Tuning a nanobody against a RidA family protein

The surface this nanobody covers, on a RidA family protein from Chitinophagaceae, is mostly helical, with hydrophobic side chains set among lysines and glutamates. All structures and binding effects described here are predictions, not measurements.

The target sequence: MKRQFIVLVFSLLFSSCATKLNSVLNKQFIHVGSGYSKAVTVIANNVKTIYIAGLTGDGDDLETQTKSVFVNIKMELEAAGATLKDVVKMNTYIVNYQPGNIEIFRRVRKEILGETNMPASTVVGVQALAVANKIIEIEAVAVIQINKKN

The starting nanobody, 126 residues long: QVQLQESGGGLVMTGGSLRLSCAVSGRTRLIFLMAWFRQAPGKEREFVSGMHLFRDDTYSADSVKDRFTISRDKTKNTVYLQMNSLKPEDTAVYYCAASKSLKAETLYRPEDYDYWGQGTQVTVSS

Predicted starting complex, target first:
């Protein structure tokens, strides 16, 4: 009776802990398309991590396409419950990178994100993107705290 | 293109309040600055309050910064100007404007705005 009671209580505690540990990872797939989602969120330990797919934009030149990409990223972040201020990492891919390209990109990024708390950033040149007539692609990661469950 | 439709103007007593609205429609994806300007008779159009739509930063002229507040409702695609503690010198035609520029330092200049509303009259009586 005493051993069975201890085992039952211990089993309940383990079940509760195991359930929380096993169920802490919650995934949501946003704007699912052919072969990918535009955003995927992962919730663990009251933190939502938001992975934004590499996005392109419309326009005739680098400046206009860069503005358009940021509009598209902002839309996906909002659908995931976040804003551009929540972005912690960006990777930027520019077709046929030239020194002047970085100045155009940096100017647009500064006007969009401001000057403080800038995300971790990589900007590289590539031979091509998967879609013709696109000259810039940006992927991003954002992180926010979930207000519930504490 | 982009259409701006103002409302909420009218006649109000000194010390009163009004809220102006600017409904924004059309191809708005690349509109990054919005502002309110005003023009009193015999004066040049002057900046009142503005907003950077990516950062949601707001800016107001010194003469109104303690009394006027710009805001927006993204779901209605509408920008507001809340005007409190109105004075006779606030009497003017108020214009809503939108710009494709990203540069916040250009927010104050009427010539940097691409689209304008028709204006709404605000009259503050003694």

Numbering is sequential along each chain. In the starting binder, CDR1 meets the target around K67, S68, V71 and N72. CDR2 rests its F54 on the target's F70, V71, K74 and I112, while both CDR2 and CDR3 reach the target's E111.

Say we engineer K103P into the binder: gain, loss, or no real change? A predicted loss. This CDR3 lysine lies against the target's E111, and with proline there the mutant cannot be placed reliably. Proline removes a positive charge and restricts the backbone, either of which could matter.

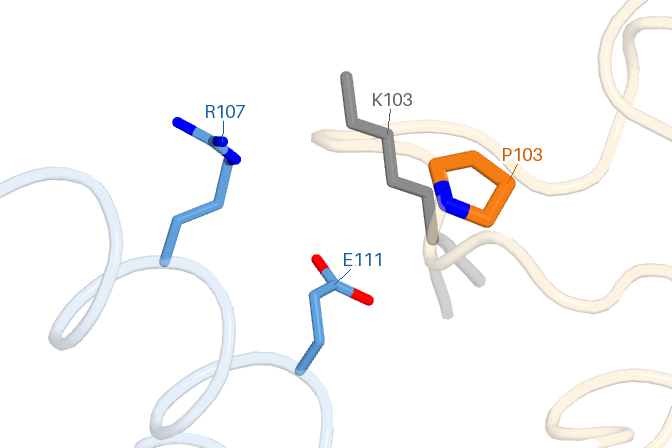
K103P beside the target's R107 and E111, with the old side chain in gray, the new one in orange and target residues in blue. Dashes in these pictures mark polar contacts in a single prediction; a bond that most other predictions lack is treated as absent in the text.

If we only have budget for improvements, does F54I with R55L qualify? It doesn't; predicted binding goes down. In CDR2, F54 covers the hydrophobic patch, while R55 hydrogen-bonds to the target's K85 and the backbone of E111. The mutant has no dependable binding mode, and we cannot separate the cost of losing the ring from that of losing the arginine.

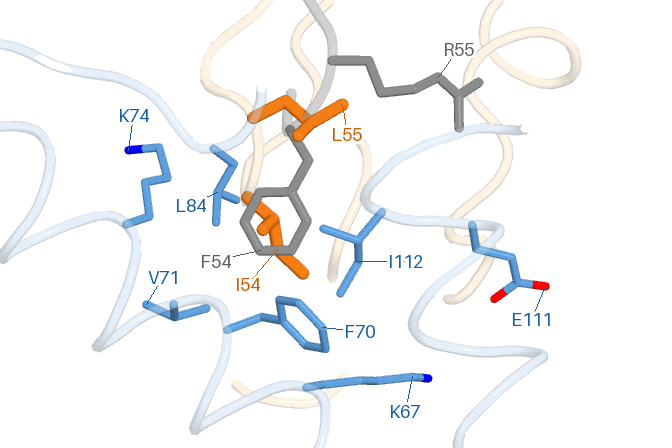
F54I and R55L, with target residues including F70, V71, K74, E111 and I112.

Does D57E make the binder less sticky? No, it is predicted to become stickier. Neither the aspartate nor the longer glutamate keeps a steady contact with the target from this CDR2 position, so the contacts don't explain the gain. D57E is carried forward in the best design so far.

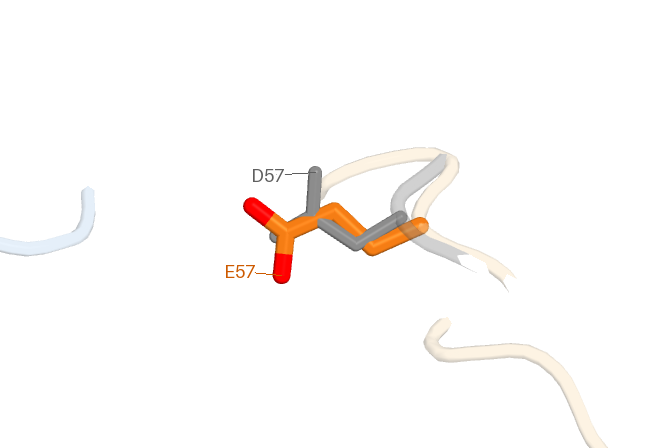
D57E, with no target residue close enough to draw.

Should K103N be avoided? Yes, modelled binding drops. Asparagine only grazes the target's E111, where lysine rested against it. A potentially repulsive approach between the binder's E105 and that glutamate also disappears, without rescuing the mutant. A long, positive side chain may simply suit this acidic neighbour better.

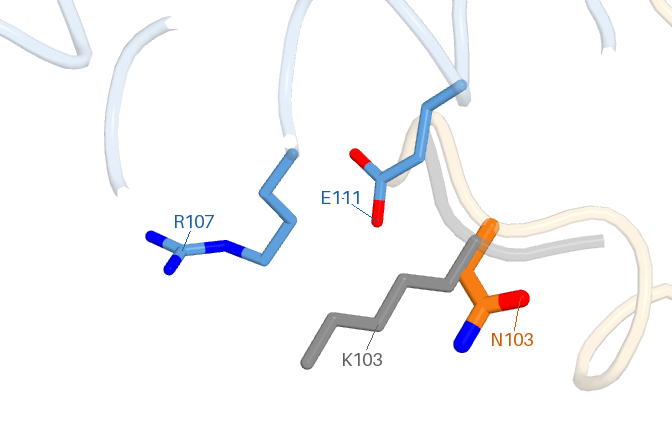
K103N next to the target's R107 and E111.

What is the predicted consequence of H52N? Decline. The CDR2 histidine hydrogen-bonds to the backbone of the target's E111, which asparagine hardly reaches, and the binder's K103 loses its packing there too. Asparagine can form hydrogen bonds, but it may be too short for this one.

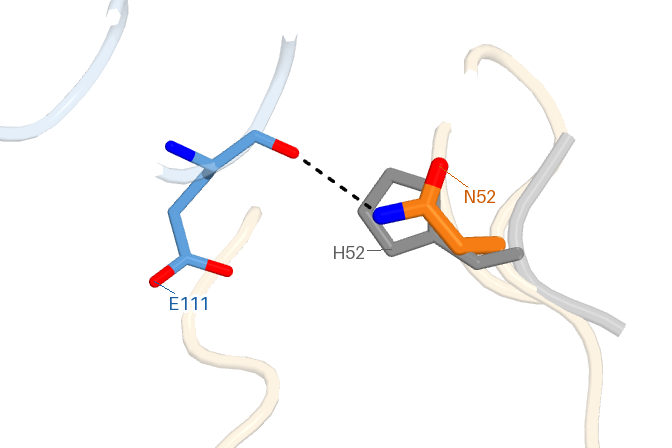
H52N and the target's E111.

Suppose we put R55P into the binder: does binding rise, fall or hold? It is predicted to fall sharply. In the best design so far, R55 hydrogen-bonds to the backbone of the target's E111, forms a salt bridge with its side chain and leans on I112. Proline offers neither that reach nor that charge and may distort CDR2. No convincing complex emerges.

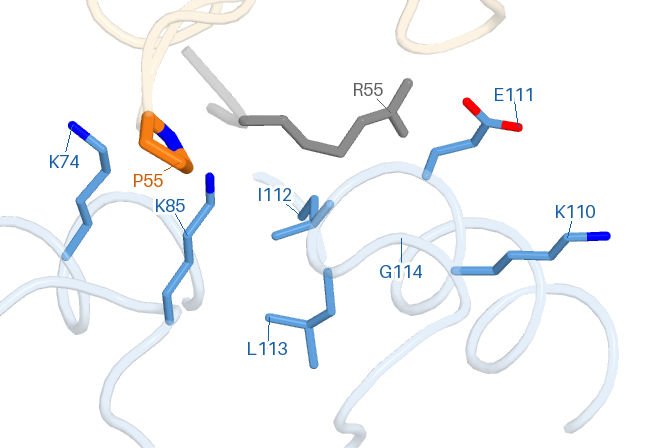
R55P laid onto the earlier design's pose, near the target's K85, E111 and I112.

Does R29Q earn a place on a budget reserved for better binders? It doesn't; computed binding goes down. The CDR1 arginine lies against the target's V71 and hydrogen-bonds to N72, whereas glutamine merely brushes S68 and V71. The shorter, neutral side chain seems unable to hold the same polar contact.

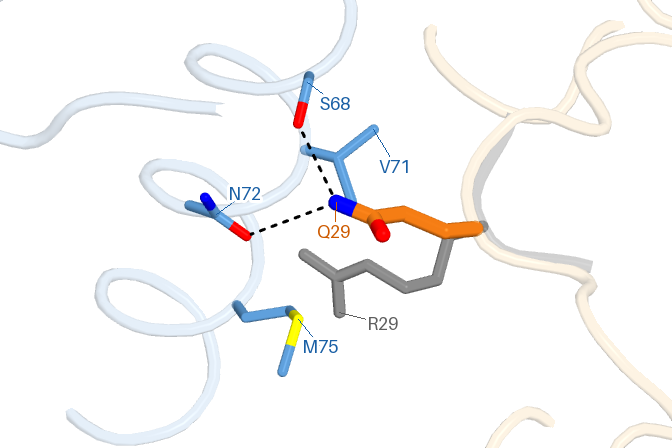
R29Q with the target's S68, V71, N72 and M75.

With L30Q, does the binder lose some of its grip? No, it is expected to be about equally sticky. This CDR1 leucine sits against the target's K67 and S68, and glutamine makes no lasting contact. Elsewhere, the binder's R55 picks up the target's G114, and its E105 no longer sits close to the target's E111. Either those shifts compensate or the leucine contributes little. L30 stays.

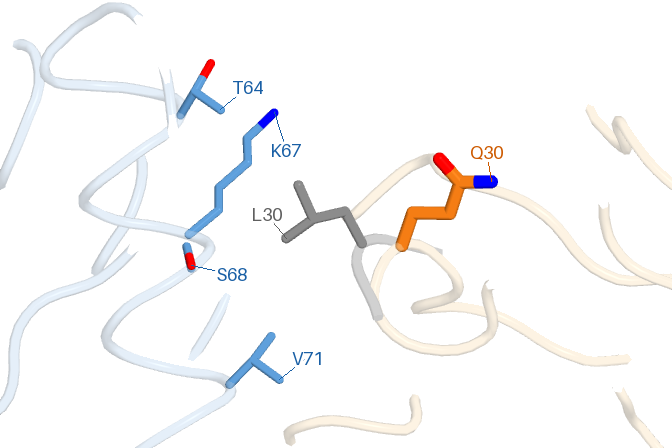
L30Q alongside the target's T64, K67, S68 and V71.

Should we steer clear of H52K combined with K100V? Yes, predicted binding drops steeply. The pair removes the histidine that bonds to the target's E111 backbone, along with a CDR3 lysine that only skims the target's K67. The mutant's placement becomes uncertain. The earlier H52N result makes position 52 a suspect, but neither of these mutations is tested alone.

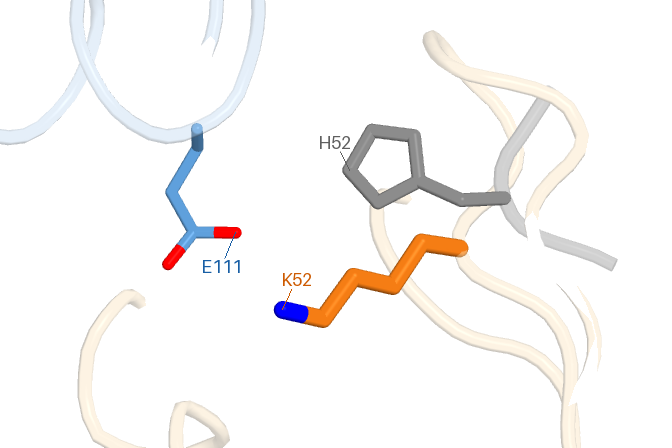
H52K near the target's E111.

Which word sums up the predicted effect of F54R? Decline, and a large one. The phenylalanine nestles among the target's F70, V71, K74, L84 and I112, while the arginine mutant finds no reliable fit. Pushing a positive charge into a largely hydrophobic patch, beside a target lysine, is probably costly.

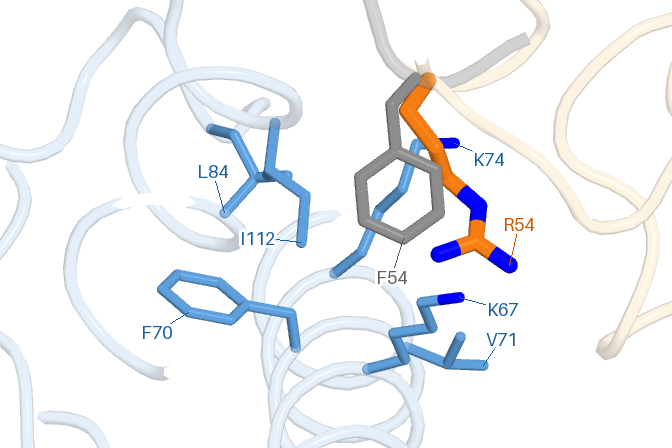
F54R overlaid on the earlier design's pose, among the target's F70, V71, K74, L84 and I112.

Say we make K103P with D57E now in place: gain, loss, or neither? Again a predicted loss. Proline keeps only a trace of lysine's contact with the target's E111. The binder's R55 gains the target's L113 and G114, and its E105 is no longer near the target's E111, but the binder's F32 and L102 lose their packing on the target's V71 and I112, respectively. Those losses may outweigh the gains.

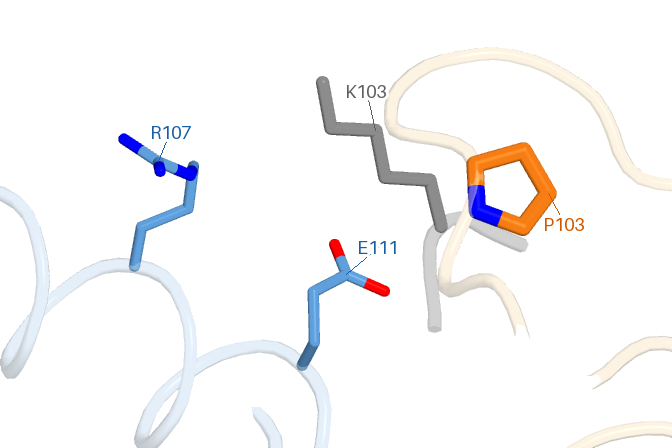
K103P with the target's R107 and E111.

If only improvements make the budget, does F54M with K103P qualify? It qualifies; predicted binding goes up. Methionine touches the same target residues as phenylalanine did (F70, V71, K74, L84 and I112), while proline again scarcely meets E111. The binder's R55 gains the same contacts as with K103P alone, its E57 forms a salt bridge with the target's K85, and its L102 lets go of the target's K67.

Since K103P alone hurts the same parent, F54M appears to make the difference, at least alongside proline. Perhaps the flexible methionine lets CDR2 settle more comfortably. Both mutations join D57E in the best design so far.

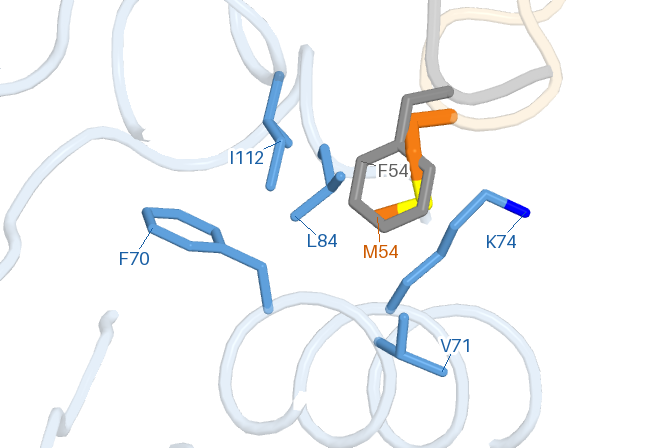
F54M amid the target's F70, V71, K74, L84 and I112.

Is the binder less sticky with R55P and L102K together? Yes, it is predicted to be far less sticky, with no trustworthy placement. Before the change, R55 bonds to the target's E111 backbone and lies along I112, L113 and G114, while L102 in CDR3 presses on the target's E111 and I112. R55P was already very damaging alone, so this says little about lysine at 102.

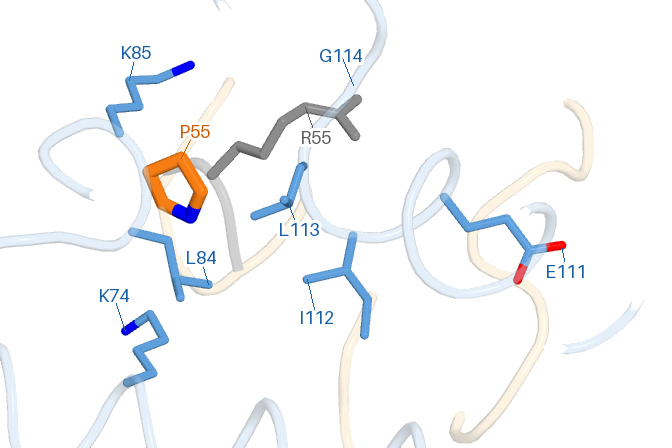
R55P placed on the earlier design's pose, by the target's E111, I112, L113 and G114.

Should K100R be avoided? Not necessarily; it is neutral in the predictions. Lysine and arginine both make only glancing contact with the target's K67, so swapping one positive side chain for another plausibly matters little. The binder's R29 gains a hydrogen bond to the target's S68 backbone and contact with V71, without clear benefit. K100 stays.

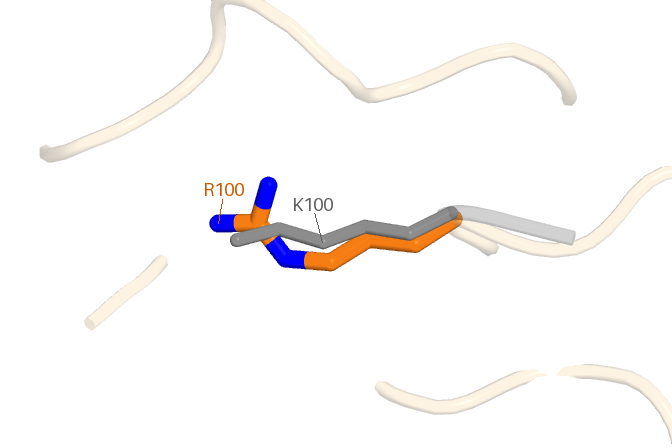
K100R, with no target residue near enough to appear.

How would one word describe the modelled effect of A104V? Improvement, and by a wide margin. The CDR3 alanine has no steady target contact, whereas valine hydrogen-bonds through its backbone to the target's E111. The binder's R55 gains a salt bridge to that glutamate and a hydrogen bond to the target's K110 backbone, and L102 regains the target's K67.

In exchange, the binder's H52 loses its bond to the target's E111, and M54 and R55 lose their packing on the target's L84 and I112, respectively. Valine's side chain cannot hydrogen-bond, so its branched shape may instead favor a loop conformation that presents the backbone well. A104V is kept in the best design so far.

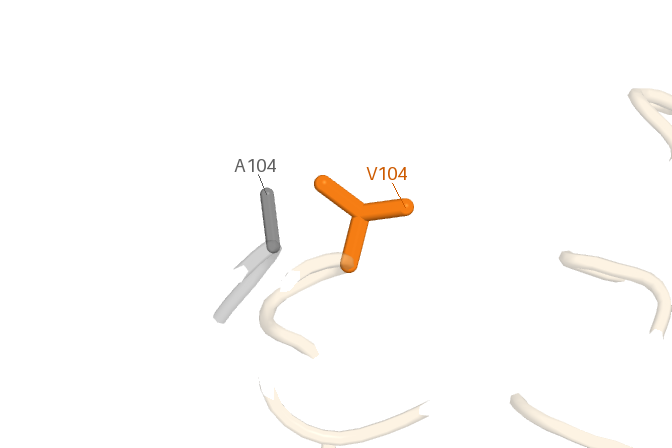
A104V in close-up, with no target residues drawn.

Say we introduce R29K: does binding strengthen, weaken or stay put? No real change is predicted. Lysine preserves arginine's hydrogen bonds to the target's S68 and N72 and adds contact with V71. Given the decline with glutamine, this suggests that a long, positive side chain is what counts. R29 is retained.

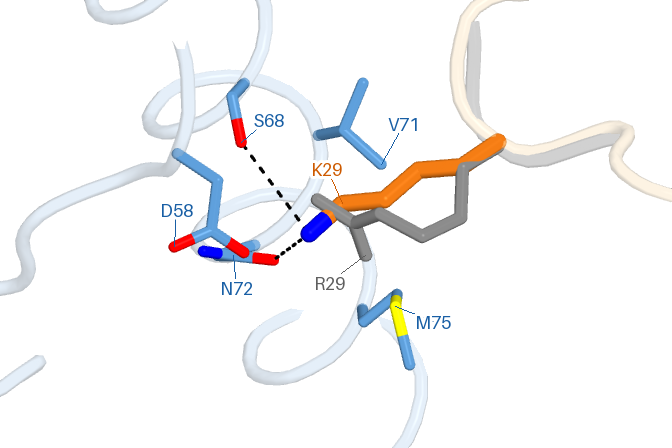
R29K with the target's S68, V71, N72 and M75.

The best design overall carries F54M, D57E, K103P and A104V, and is predicted to bind far better than the starting nanobody, with a confidently modelled interface.

Its sequence: QVQLQESGGGLVMTGGSLRLSCAVSGRTRLIFLMAWFRQAPGKEREFVSGMHLMRDETYSADSVKDRFTISRDKTKNTVYLQMNSLKPEDTAVYYCAASKSLPVETLYRPEDYDYWGQGTQVTVSS

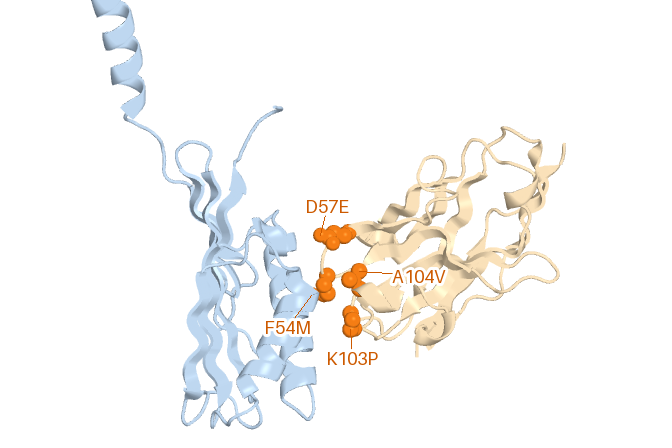
The whole final complex, with the target in pale blue, the binder in pale orange and the side chains that differ from the start as orange spheres.

Against this target, the predictions favor a binder that covers the hydrophobic patch at F70, V71 and I112 and offers polar partners to E111. That means a sizeable nonpolar side chain at binder position 54, with methionine ahead of phenylalanine when 103 is proline, together with arginine at 55 and valine at 104. They also favor arginine or lysine at 29, facing the target's S68 and N72, and glutamate over aspartate at 57. The binder's F32 and L102 add packing, though neither is tested alone, while position 30 tolerates glutamine and 100 accepts arginine.

The same predictions argue most strongly against arginine at 54 and proline at 55, and also against glutamine at 29 and asparagine at 52. Replacing the binder's K103 calls for care, since asparagine and proline each lower predicted binding on their own, and proline comes out ahead only in the company of F54M.